The target is an acyl-CoA dehydrogenase/oxidase N-terminal domain-containing protein from Bordetella.

Target sequence: MYSDAFEDLLKGRCEPAVVRAIEAGGDVQALWNAIVQSGFLDLMAPEQAGGAAADLADALPLFTALGAYAVPLPVDQAIALRTLLPASMEVPGGLPSFAPVLRTGPDGALRAPRVPYGMLAGPVLGELDGALCLLDARAAQRRDCGLHGEPTADLSWDAGVRQDAVRRLDDAGGAPGRLAAWGRRCMPRC

Starting minibinder: HLTFAELFFLFYALVEEFRRVVGQLEAYKRANAGDPDVEKTPEYRRLQARIDELKRQIFELGRQ

All structures and binding effects here are predictions, and experiments might show something different.

Q: Give a verdict on the binder swaps E16T and V22T: tighter, looser, or same binding?

A: Looser, by prediction. T16 escapes the like charge of target D76 but gives up a hydrogen bond to target Q77, while the more polar T22 loses target A68. Either loss could matter. The start remains the reference, the best design so far, on which each trial builds.

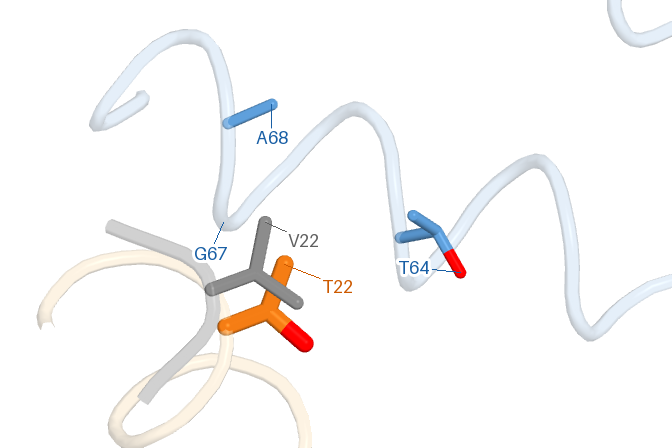
V22T, with the old side chain gray, the new one orange, and target T64, G67 and A68 blue. Each close-up shows one of several predicted models, with close polar atoms joined by dashes; the text goes by what most predictions agree on, which may be fewer bonds.

Q: Does the variant with E26V and K55F bind less well than the reference?

A: Yes, far less well, as predicted. Binder E26 rests against target A68 in the reference, and binder K55 grazes target L60. The variant cannot be placed reliably, so no new contacts explain the drop.

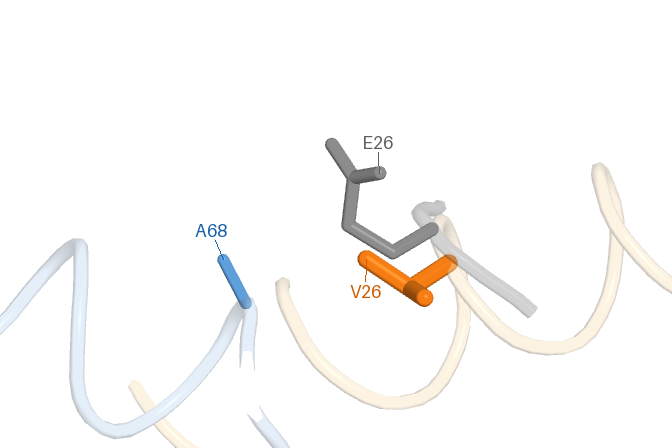
E26V beside target A68.

Q: Does H1E help or hurt?

A: Neither, as modelled. The binder shifts, but neither histidine nor glutamate at its tip keeps hold of the target.

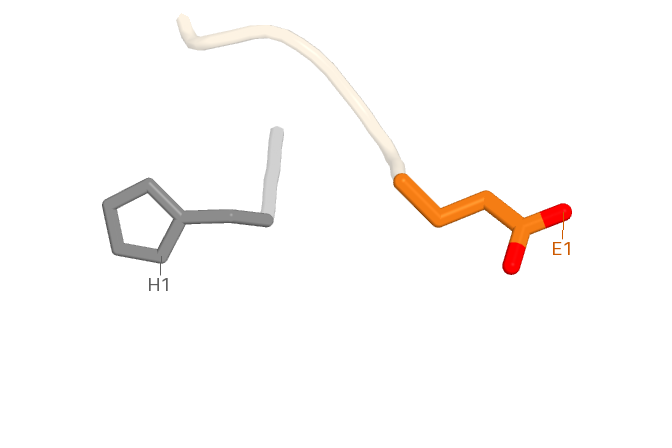
H1E, with the old binder laid onto the new pose and no target residue nearby.

Q: What is the verdict on E26K with G62S: tighter, looser, or the same?

A: Far looser, by computation. One swap reverses a charge beside target A68; the other adds a side chain where glycine skims target L56. With no dependable bound structure, the cause stays open.

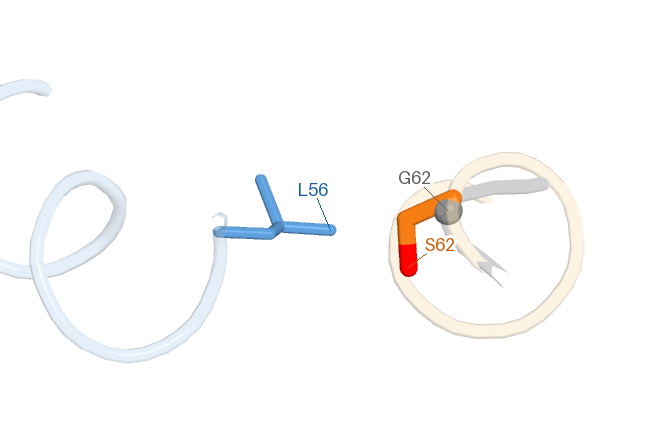
G62S near target L56, laid onto the earlier design's pose.

Q: Does the variant with L10G and R19K bind less well than the reference?

A: No, it is predicted to bind better, and becomes the reference. K19 keeps the salt bridge to target D76 and meets target G67, though arginine's hydrogen bonds to the target backbone at V71 and L73 disappear. Binder position 10 has no lasting contact either way. The binder shifts, bringing its F4, L7 and R63 against target E127, L179 and M187, respectively. Neither swap can take the credit alone.

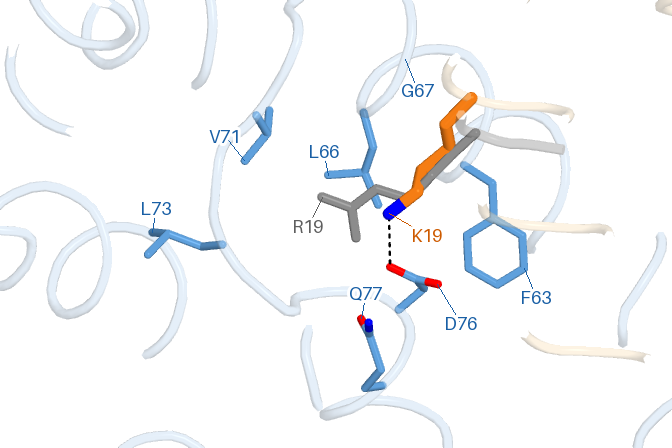
R19K among target L66, G67, V71, L73 and D76.

Q: Do E26V and Q64H help or hurt?

A: Neither, by prediction, so the reference stays. Valine meets target A68 as glutamate does, and binder position 64 remains unengaged. That casts suspicion on K55F in the earlier pairing, although the background differs.

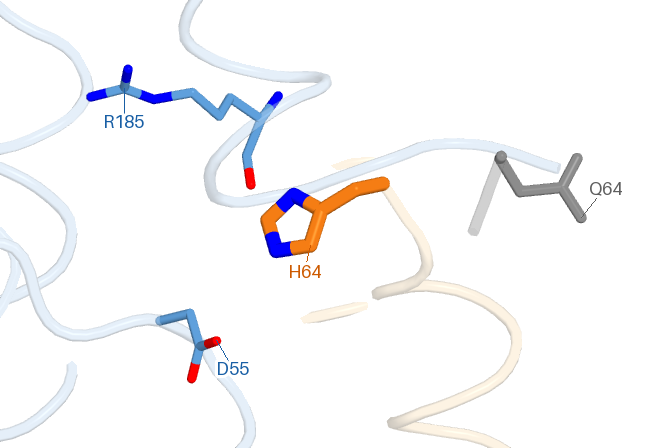
Q64H with target D55 and R185, the old binder laid onto the new pose.

Q: Give a verdict on F18W: tighter, looser, or same binding?

A: Much looser, as modelled. Phenylalanine lies against target L60, F63 and T64; tryptophan instead meets target T64, G67 and A68, with the binder docked differently. The larger ring probably does not fit the original patch.

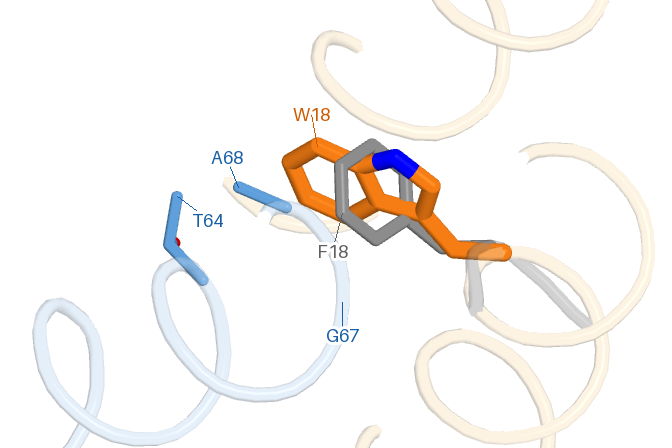
F18W with target T64, G67 and A68, the old binder laid onto the new pose.

Q: Does the F8A variant bind less well than the reference?

A: No, its predicted binding is better, and F8A is carried forward. The ring touches target A80 and F98, whereas alanine touches target L132, and binder I58 gains target L56. A small side chain may let the helix seat more comfortably.

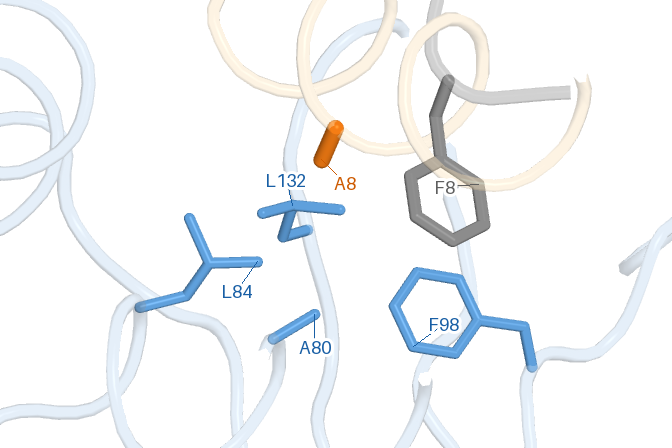
F8A among target A80, L84, F98 and L132.

Q: Do A5V and E26W help or hurt?

A: They hurt predicted binding. Binder A5 nestles against target E127 and L132, contacts that valine loses, while W26 still reaches target A68. Branched valine may fit this helical position poorly, but the trial cannot separate the swaps.

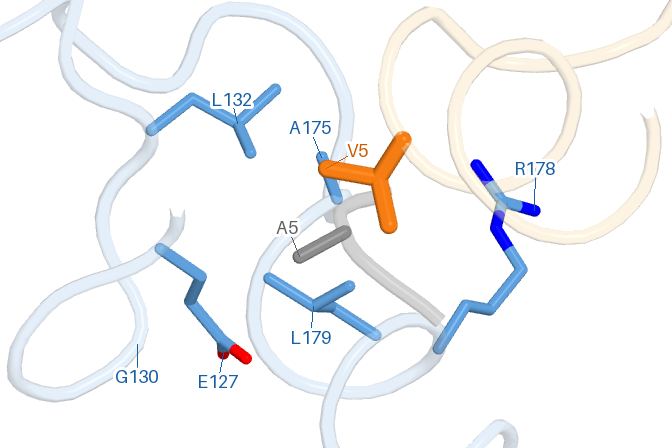
A5V near target E127, G130 and L132.

Q: And the verdict on E16H: tighter, looser, or the same?

A: Looser, by computation. Histidine removes the like charge beside target D76, yet only brushes it and target Q77 and E150. As the binder shifts, its F4 trades target L179 for D171, and its R63 loses target M187. Relieving an apparent repulsion may cost contacts elsewhere.

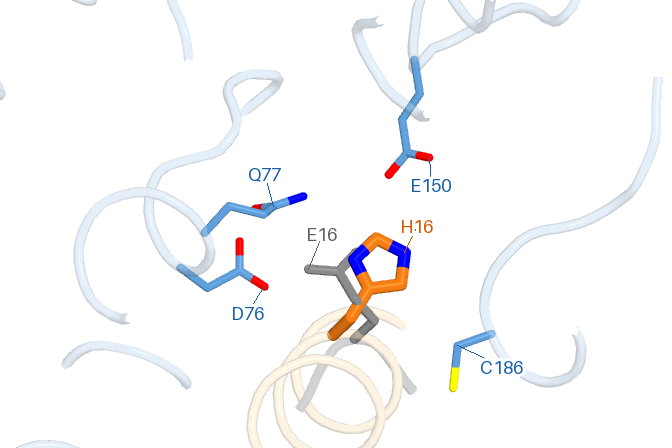
E16H near target D76, Q77 and E150.

Q: Does the variant with Y12V and R63E bind less well than the reference?

A: No, it is expected to bind about as well, and is set aside. Valine preserves tyrosine's contacts with target Q77 and F98, so the ring seems dispensable. Binder position 63 lets go of target M187, with no evident net cost.

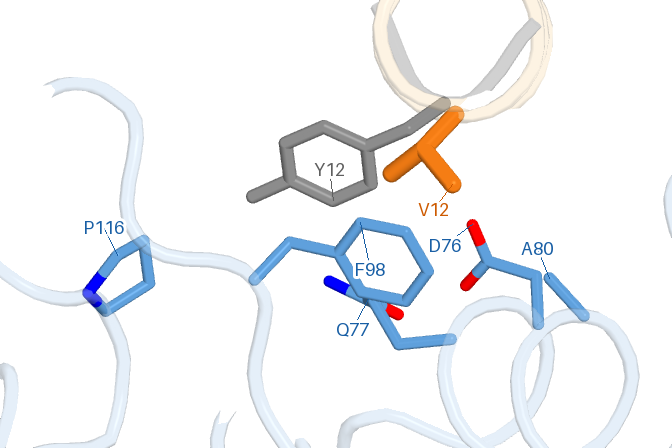
Y12V near target Q77 and F98.

Q: Do F4K and F18L help or hurt?

A: They help, by prediction, and both enter the reference. Binder F4 contacts target L84, L132, A175 and L179; lysine keeps only L132. Binder L18 only skims target L60, F63 and T64. The binder shifts, its F11 gaining target A80 and its I58 target L60, while its F59 and R63 lose contacts. These exchanges do not readily explain the gain.

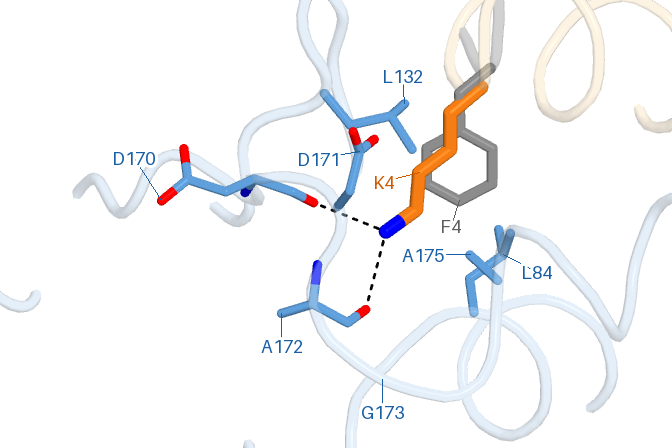
F4K near target L84, L132, D170 and D171.

Q: Give a verdict on K4L with F9R: tighter, looser, or same binding?

A: About the same, as modelled, so neither is kept. L4 retains target L132 and adds target D171. R9 exchanges the ring's broad contact with target F98, A99, G126, E127 and L132 for a salt bridge to that same E127. Gains and losses may cancel.

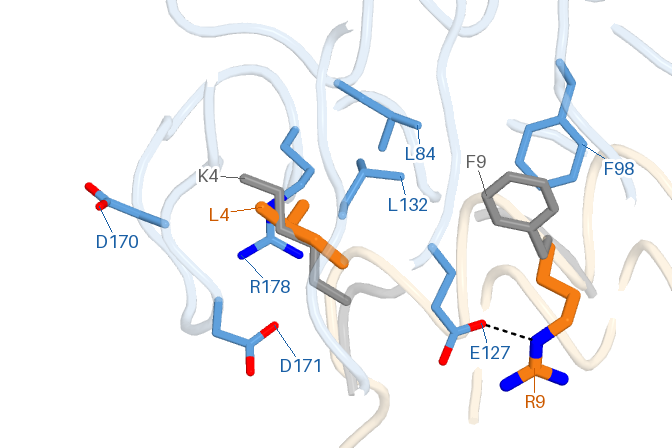
K4L and F9R with target F98, E127, L132 and D171.

Q: Does the variant with A8Q and E16L bind less well than the reference?

A: Yes, far less well by prediction, and its placement is uncertain. Glutamine may crowd the spot where alanine meets target L132, while leucine puts a greasy group where glutamate neighbours target D76. Either could be responsible.

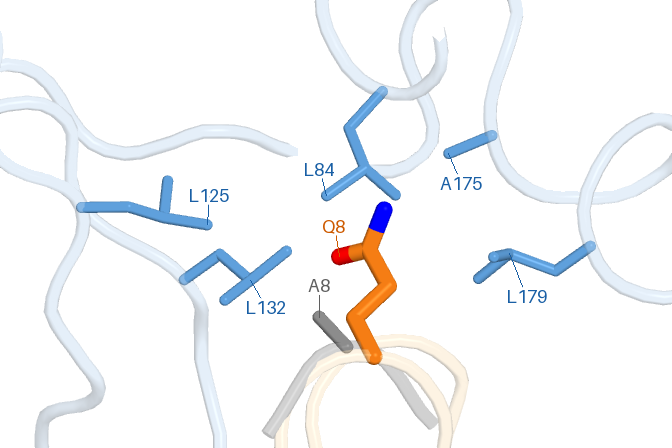
A8Q near target L84, L125 and L132, laid onto the earlier design's pose.

Q: Does L18F help or hurt?

A: Neither, by computation, and L18 stays. Phenylalanine restores fuller contact with target L60, F63 and T64, while binder F9 loses target A99. Since undoing F18L changes little, F4K probably supplies the gain from that pair.

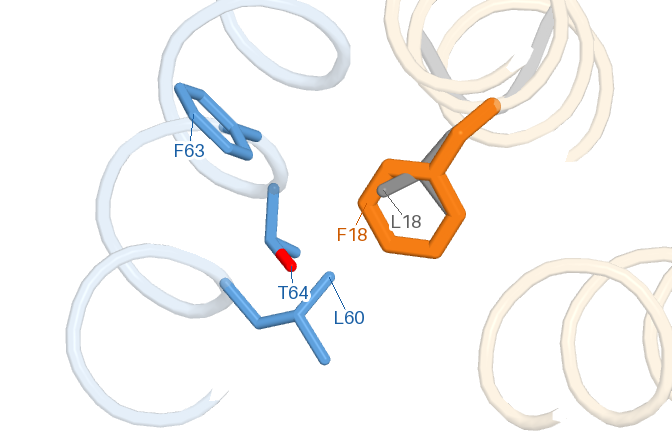
L18F beside target L60, F63 and T64.

Q: What is the verdict on Y12A with F59H: tighter, looser, or the same?

A: Far looser, as predicted. A12 keeps target F98 but loses target Q77, and H59 gives up a faint touch on target L56. The binder shifts, parting its A8 from target L132, and new contacts, including a hydrogen bond from its E16 to target Q77, do not compensate. Alanine may be too short where valine suffices, though F59H could contribute.

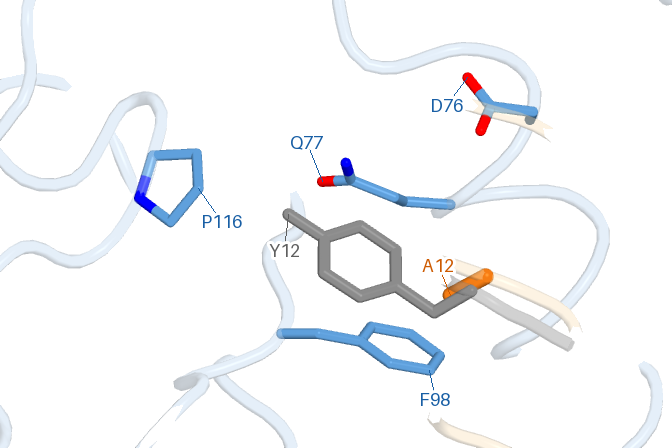
Y12A near target D76, Q77, F98 and P116.

The best design of the series carries F4K, F8A, L10G, F18L and R19K, and is predicted to bind far better than the start.

Final sequence: HLTKAELAFGFYALVEELKRVVGQLEAYKRANAGDPDVEKTPEYRRLQARIDELKRQIFELGRQ

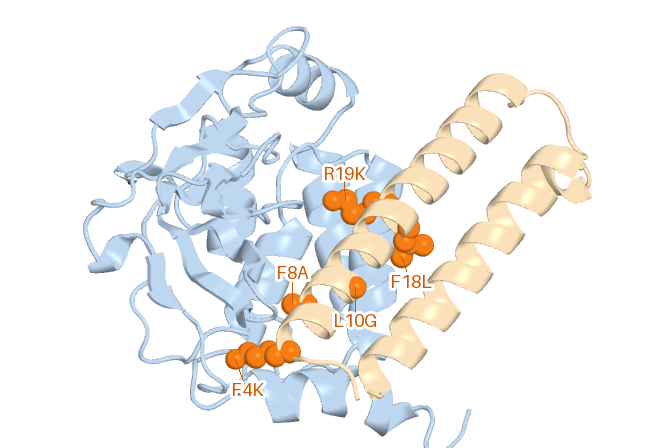
The final complex, with the target pale blue, the binder pale orange and side chains that differ from the start as orange spheres.

What does this target want? The predictions favor a largely hydrophobic face on the binder's first helix: F9 against target F98 and L132, F11 and V15 against target F63, and V22 against target T64, G67 and A68. Binder K19 supplies a positive charge for target D76, while K55 and I58 on the second helix cover target L60.

Along the binder, they favor alanine at 8 and probably 5, lysine over phenylalanine at 4, leucine or phenylalanine at 18, and enough side chain at 12 to reach target Q77. They argue against bulk at 8, tryptophan at 18, and assuming that E16 must go because of its charge: every variant replacing it fares worse, though only histidine is tried alone.